User: How does this minibinder sit on its target, a thioredoxin domain-containing protein from Acetobacteraceae?

Target: MRSTALFRTLLLATALTVSVAGVAQTAAAQTSTAPAAAALPVPQIGSAPITAVAHPYAEPESAHAAVDAAFAQARKTGRKVLIDFGANWCPDCRVLAGVLTHPAVSPWVEQTFEVVSVNVDHFNQNMDLAKKFGITIKAIPVALIVTPDGKVLNGDETLALGDARRMSGQAVVDKLAEWAKRS

Starting design: DDDDDDYDVLQMLSFMYYQGIGPKDKIEFLKNNPDKRDEFIRKLERLYRKGIISKEILDKFLKFLNQ

Computed backbone of the complex, before any changes:
């Protein structure tokens, strides 16, 4: 019996091609409708304990390249650049780094800023990087908020985080959030 | 806490030594007030013992304070 020549009519042809189309539709739908990542709210950590970072700054020699890379990235992302001038011996600098890297804070920081840390050592390294932005460093940490095109937004308050050991983590976050709103 | 003041001294001396700018009258005051100068020296020595500053930095700043 040749019965199943009929089986041929069905082929089938229909089933196989549809499967591939279905996968492509799923991928295309996912690609074409993927939402932009939602802006994170300003972190609410209150007086949560902050663990100071032991060595938040790379060697001073890397600072110029790191700053250039941060601005190159900022021009792509539209994020402001947070430039943290400090030194590894500086306890306020290490506490500030602890706030920036706190698990409840760092997702918001990374979404809000391109962060770069500049090691000034004993005020004998990379002082020219601050002068480039019109800032004379006289104490550390100094935090600059700079637009991708080089406009300093917080020039009136560059030492506002200078006593980070005596600030709550929330006070640090709130200051950064205030600066992030500037234009 | 007394240890917090140690870092403030280090920051001040670092800035004055390497930038040549700052309270020249404070250095002159310390030279003329050995008890206060010795207090600053003890603070630097604590930071050295903790490994916070190198021997080179300690020696530079001790020489600076005693000149």
């Amino acid at each position: 019996m040749r019965s199943t020549a009929l089986f041929r009519t069905l082929l089938l042809a229909t089933a196989l091609t549809v499967s591939v189309a279905g996968v492509a539709q799923t991928a295309a739908a996912q690609t074409s409708t993927a939402p932009a990542a939602a802006a994170l709210p300003v972190p609410q950590i209150g007086s949560a304990p902050i663990t100071a970072v032991a060595h938040p700054y790379a060697e001073p020699e890397s600072a110029h390249a790191a700053v250039d890379a941060a601005f190159a990235q900022a021009r792509k992302t539209g994020r402001k650049v947070l430039i943290d001038f400090g030194a590894n011996w500086c306890p306020d600098c290490r506490v500030l780094a602890g706030v920036l890297t706190h698990p409840a804070v760092s997702p918001w920081v990374e979404q809000t800023f391109e962060v770069v840390s500049v090691n000034v050592d004993h005020f004998n390294q990379n002082m020219d990087l601050a002068k480039k932005f019109g800032i004379t460093i006289k104490a550390i940490p100094v935090a600059l908020i700079v637009t991708p095109d080089g406009k300093v937004l917080n020039g009136d308050e560059t030492l506002a985080l200078g006593d980070a050991r005596r600030m709550s983590g929330q006070a640090v976050v709130d200051k950064l959030a205030e600066w992030a709103k500037r234009s | 806490d007394d240890d917090d003041d140690d870092y403030d001294v280090l920051q001040m001396l670092s800035f004055m030594y390497y930038q040549g700018i700052g309270p020249k009258d404070k250095i002159e005051f310390l030279k003329n007030n050995p008890d206060k100068r010795d207090e600053f020296i003890r603070k630097l020595e604590r930071l050295y013992r903790k490994g916070i500053i190198s021997k080179e930095i300690l020696d530079k700043f001790l020489k600076f304070l005693n000149q």

Model: Its first helix lies across the target's loops. Binder Tyr7, Leu10 and Gln11 gather around target Trp89, while Ser14, Phe15, Tyr18 and Gln19 line the target's His122–Asn124 stretch. Binder Asp4 and Asp8 form salt bridges with target Arg165. All structures and outcomes here come from computation, not measurement.

User: Phenylalanine in place of Lys31 and lysine in place of Glu56, neither a steady contact: keep or toss?

Model: Either; predicted binding is about the same. The new residues also make no lasting contact, which probably explains it. The starting design remains the parent, the best so far.

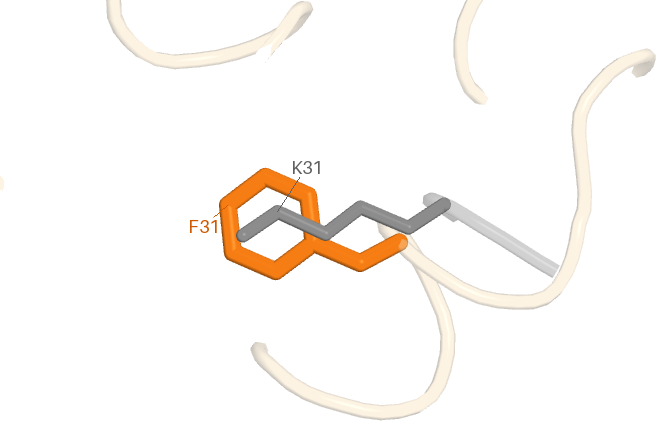
Phenylalanine in place of Lys31, old side chain gray and new orange, with no target residue (otherwise blue) near enough to draw. Each close-up shows one of several predicted models, with close polar atoms joined by dashes; the text follows the consensus of the predictions, so the two can differ.

User: Should I prioritize glutamate in place of both Gly22 and Asp35? Neither engages the target.

Model: No; predicted binding falls sharply, and no reliable complex emerges. The contacts don't explain why.

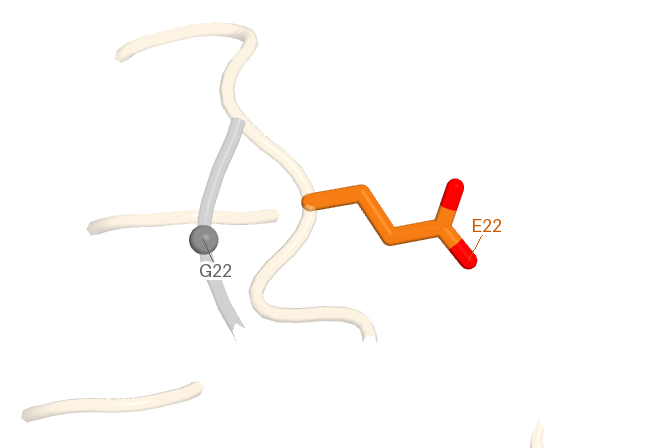
Glutamate in place of Gly22, overlaid on the parent's pose, with no target residue close enough to show.

User: Leu10 touches target Trp89 and His122, and Phe15 touches target Phe123 and Lys138. Predict the outcome of tyrosine in place of Leu10 with glutamine in place of Phe15.

Model: Complex formation is predicted to be strongly disfavoured, with no dependable placement. Tyrosine may crowd the leucine's space, or polar glutamine may sacrifice aromatic packing.

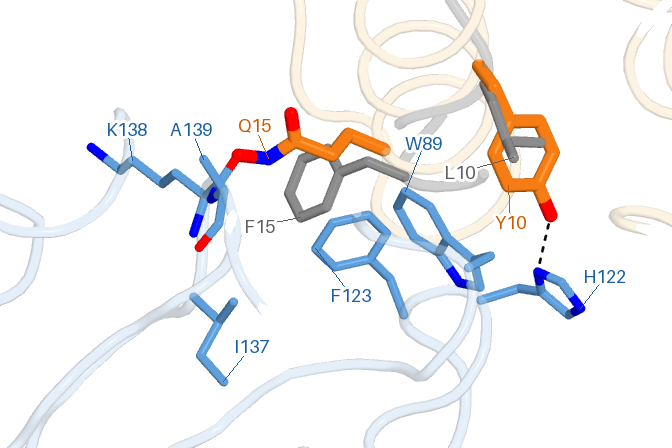
Tyrosine and glutamine in place of Leu10 and Phe15, near target Trp89, His122, Phe123 and Lys138.

User: With tyrosine in place of both those residues, does the design retain less affinity than the parent?

Model: Yes, far less is predicted, and its position is again uncertain. Keeping a ring at 15 brings no rescue. That casts suspicion on the shared Tyr10, although Tyr15's hydroxyl could also hurt.

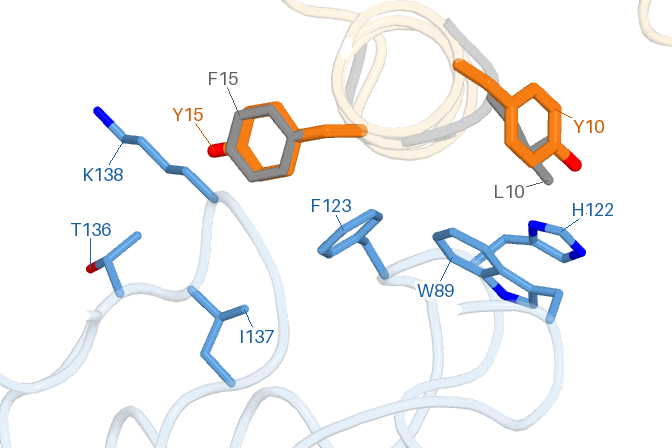
Tyrosines in place of Leu10 and Phe15, near target Trp89, His122, Phe123 and Lys138.

User: Gln11 rests against target Trp89, Phe123 and Ala139 and hydrogen-bonds to Ile140's backbone; binder Ile52 also meets Trp89. Might methionine in place of Gln11, with alanine in place of Ile52, bind more poorly?

Model: Yes, much poorer binding is expected, without a convincing bound arrangement. Methionine cannot supply the amide's hydrogen bond, and alanine offers less packing surface; either could be responsible.

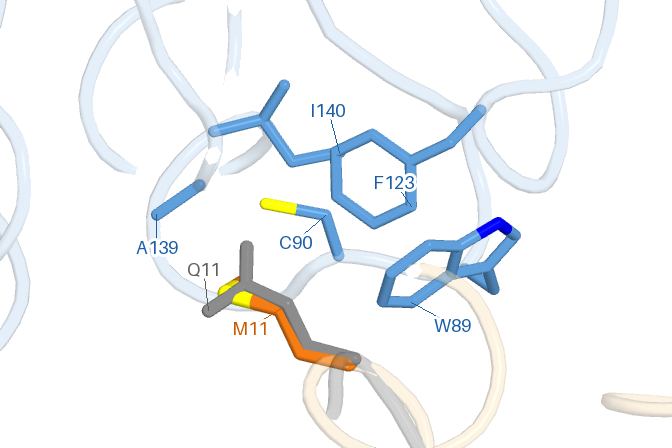
Methionine in place of Gln11, near target Trp89, Phe123, Ala139 and Ile140.

User: Tyr7 leans on target Trp89 and Pro91. I wonder how recognition responds to histidine there, plus asparagine in place of Phe15, beside target Phe123 and Lys138.

Model: Predicted recognition suffers badly, leaving the new contacts uncertain. Two large aromatics become smaller and more polar, probably stripping away hydrophobic contact.

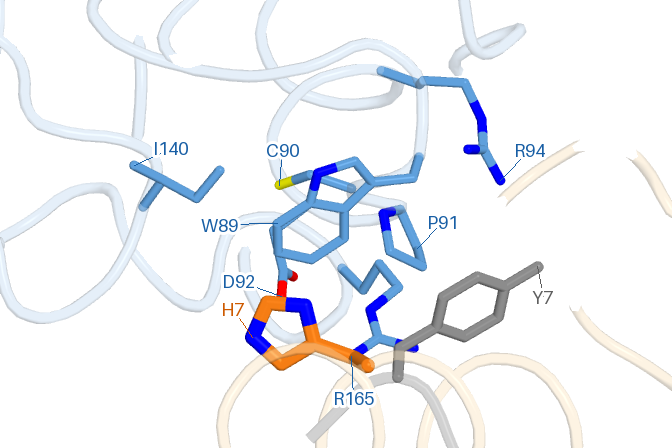
Histidine in place of Tyr7, with target residues including Trp89, Pro91 and Arg165.

User: Lysine in place of Met12, which has no steady contact, and leucine in place of Ile57, which touches target His122: keep or toss?

Model: Keep; predicted binding improves, and this becomes the parent. Leu57 still meets His122, and Lys12 has no regular target partner. Binder Asp5 takes over Asp4's salt bridge to target Arg165, while Ile52 leaves target Trp89. Leucine's different branching may fit better, but neither mutation can be credited alone.

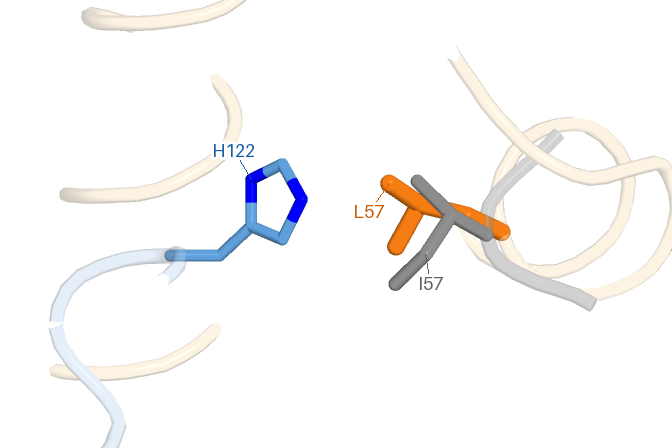
Leucine in place of Ile57, beside target His122.

User: Asp5 now pairs with target Arg165, and Tyr18 lies against target His122 and Asn124. Should I prioritize glutamate in place of Asp5 with asparagine in place of Tyr18?

Model: No; predicted binding falls. Asn18 still touches Asn124 and hydrogen-bonds to His122's backbone, but Glu5 loses the salt bridge, which returns to binder Asp4. The acid's length may matter as well as its charge.

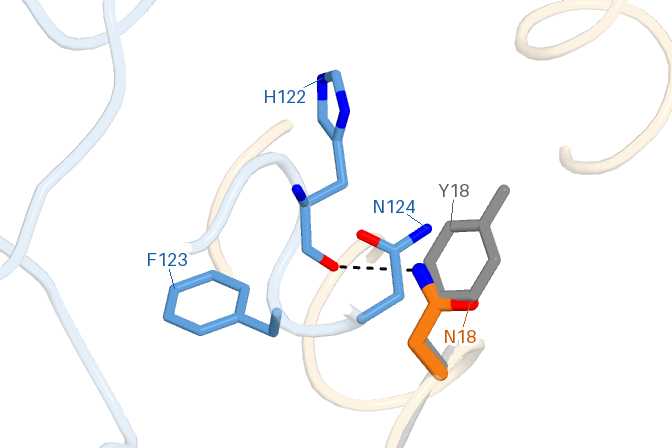
Asparagine in place of Tyr18, beside target His122, Phe123 and Asn124.

User: Gln19 touches target Met127 and hydrogen-bonds to the backbone of target Phe123, a residue Phe15 also contacts. Predict the outcome of tyrosine in place of Phe15 with phenylalanine in place of Gln19.

Model: Complex formation is predicted to be heavily disfavoured, and the binder cannot be placed with confidence. Phenylalanine cannot make glutamine's hydrogen bond, and tyrosine's hydroxyl may be awkward to bury.

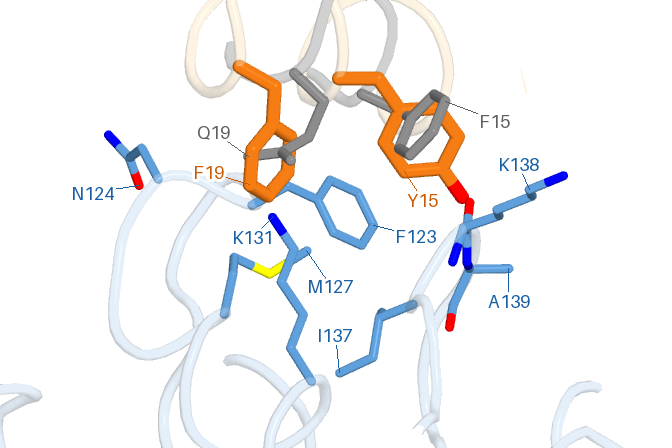
Tyrosine and phenylalanine in place of Phe15 and Gln19, overlaid on the parent's pose near target Phe123, Met127 and Lys138.

User: Neither Pro23 nor Phe61 steadily contacts the target. With alanine in place of Pro23 and tyrosine in place of Phe61, does the design retain less affinity?

Model: No, it is predicted to hold more, and becomes the parent. Ala23 makes no lasting contact, and Tyr61 only grazes target His122. Elsewhere, Phe15 gains target Thr136 and Ile137, and Gln19 hydrogen-bonds to target Lys131, though Ser14 loses its hydrogen bond to His122. The benefit may be indirect, through a subtle reseating of the first helix.

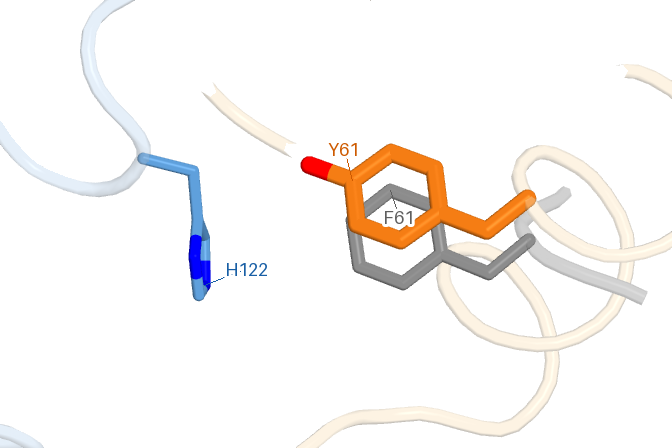
Tyrosine in place of Phe61, beside target His122.

User: Might glutamate in place of Gly22 with lysine in place of Asp38, both lacking steady contacts, bind more poorly?

Model: No; modelled binding is similar, so the parent stays. Glu22 just brushes target Lys138, and Lys38 finds no target partner. Glutamate at 22 is therefore tolerable here; the earlier drop may reflect Glu35 or the different parent.

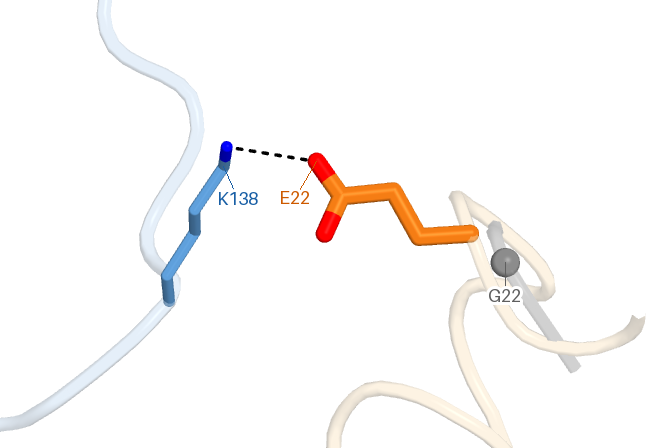
Glutamate in place of Gly22, near target Lys138.

User: Help me understand asparagine in place of Tyr18, which meets target His122 and Asn124, alongside glutamate in place of Phe29, which has no steady contact.

Model: Predicted recognition looks essentially the same, and the parent stands. Glu29 stays out of the interface. Asn18 again touches Asn124 and bonds to His122's backbone, perhaps offsetting the lost ring. This points toward Glu5 as the earlier liability, though the parents differ.

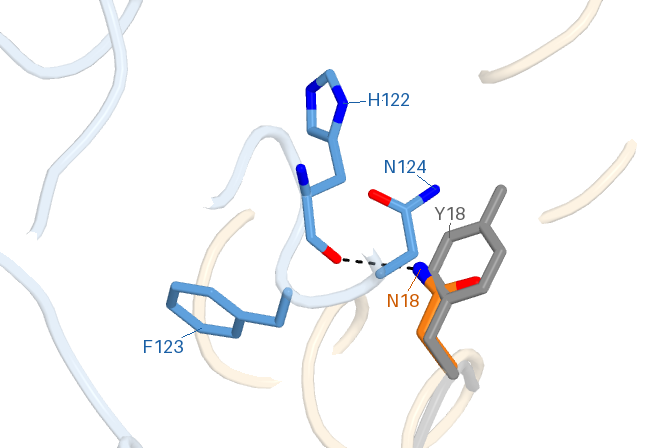
Asparagine in place of Tyr18, with target His122, Phe123 and Asn124.

User: Phenylalanine in place of Gln11, the partner of target Ile140's backbone, and histidine in place of Tyr18, beside target His122 and Asn124: keep or toss?

Model: Toss; predicted binding worsens greatly, with no trustworthy complex. Since position 18 tolerates asparagine, I suspect Phe11, which adds bulk and, like methionine, forfeits the hydrogen bond.

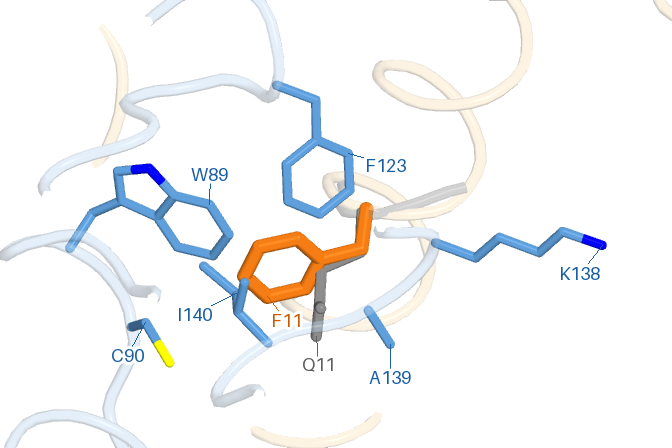
Phenylalanine in place of Gln11, overlaid on the parent's pose near target Trp89, Phe123 and Ile140.

User: Phe15 now spans target Phe123 and Thr136–Lys138, while Gln19 reaches target Phe123, Met127 and Lys131. Should I prioritize leucine in place of both?

Model: No; predicted binding falls. Leu15 keeps only Phe123 and Lys138, and Leu19 touches Phe123 without either hydrogen bond. Ser14 regains its bond to target His122, and Ile21 and Ile52 meet target Lys138 and Trp89 respectively, but apparently this doesn't compensate.

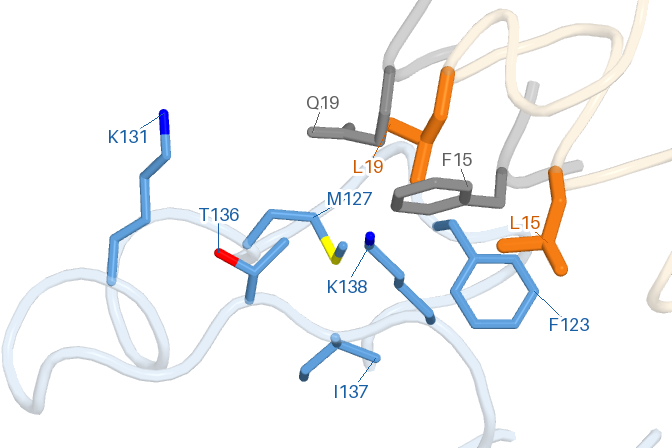
Leucines in place of Phe15 and Gln19, near target Phe123, Met127, Lys131 and Lys138.

User: Asp5 pairs with target Arg165, and Ile21 skims target Thr136. Predict the outcome of tyrosine in place of Asp5 with threonine in place of Ile21.

Model: Complex formation is predicted to be strongly disfavoured. Neither new residue holds a contact, and Gln19 loses target Lys131, although Asp4 pairs with target Arg165 and Arg166. Asp4 may be an imperfect substitute for Asp5, but Thr21 could also contribute.

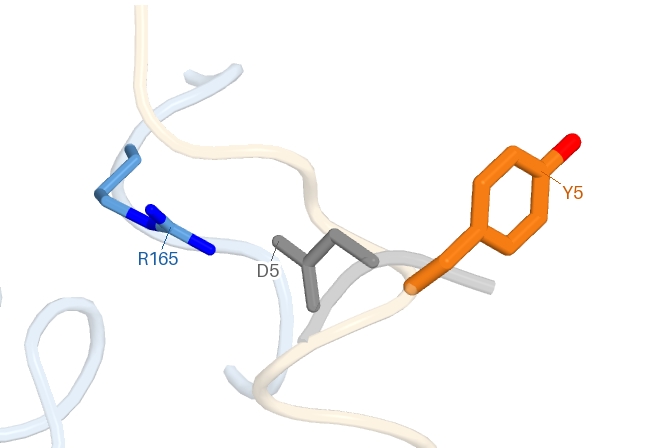
Tyrosine in place of Asp5, near target Arg165.

User: Which design is best overall?

Model: The one carrying Lys12, Ala23, Leu57 and Tyr61, with a confidently modelled interface and far better predicted binding than the start: DDDDDDYDVLQKLSFMYYQGIGAKDKIEFLKNNPDKRDEFIRKLERLYRKGIISKELLDKYLKFLNQ

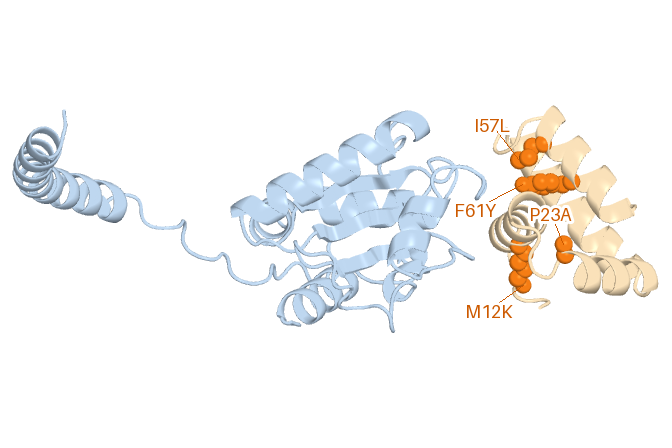
The final complex, target pale blue and binder pale orange, with mutated side chains as orange spheres.

User: What does this target want from a binder?

Model: The predictions favor a helix combining hydrophobic packing with hydrogen bonds to the target's loop backbones. Binder Tyr7 and Leu10 cover target Trp89, and Phe15 spans target Phe123 and Thr136–Lys138. Glutamines at 11 and 19 reach the target's backbone, aspartate at 5 pairs with target Arg165, and small Ser14 and aliphatic Leu57 meet target His122. Position 18 accepts tyrosine or, in the final design, asparagine.

They argue against added bulk at 10, polar groups at 15, hydrophobic replacements for either glutamine, and losing Asp5, though paired mutations leave individual blame uncertain. The predicted gains come from changing peripheral positions while leaving these central residues intact.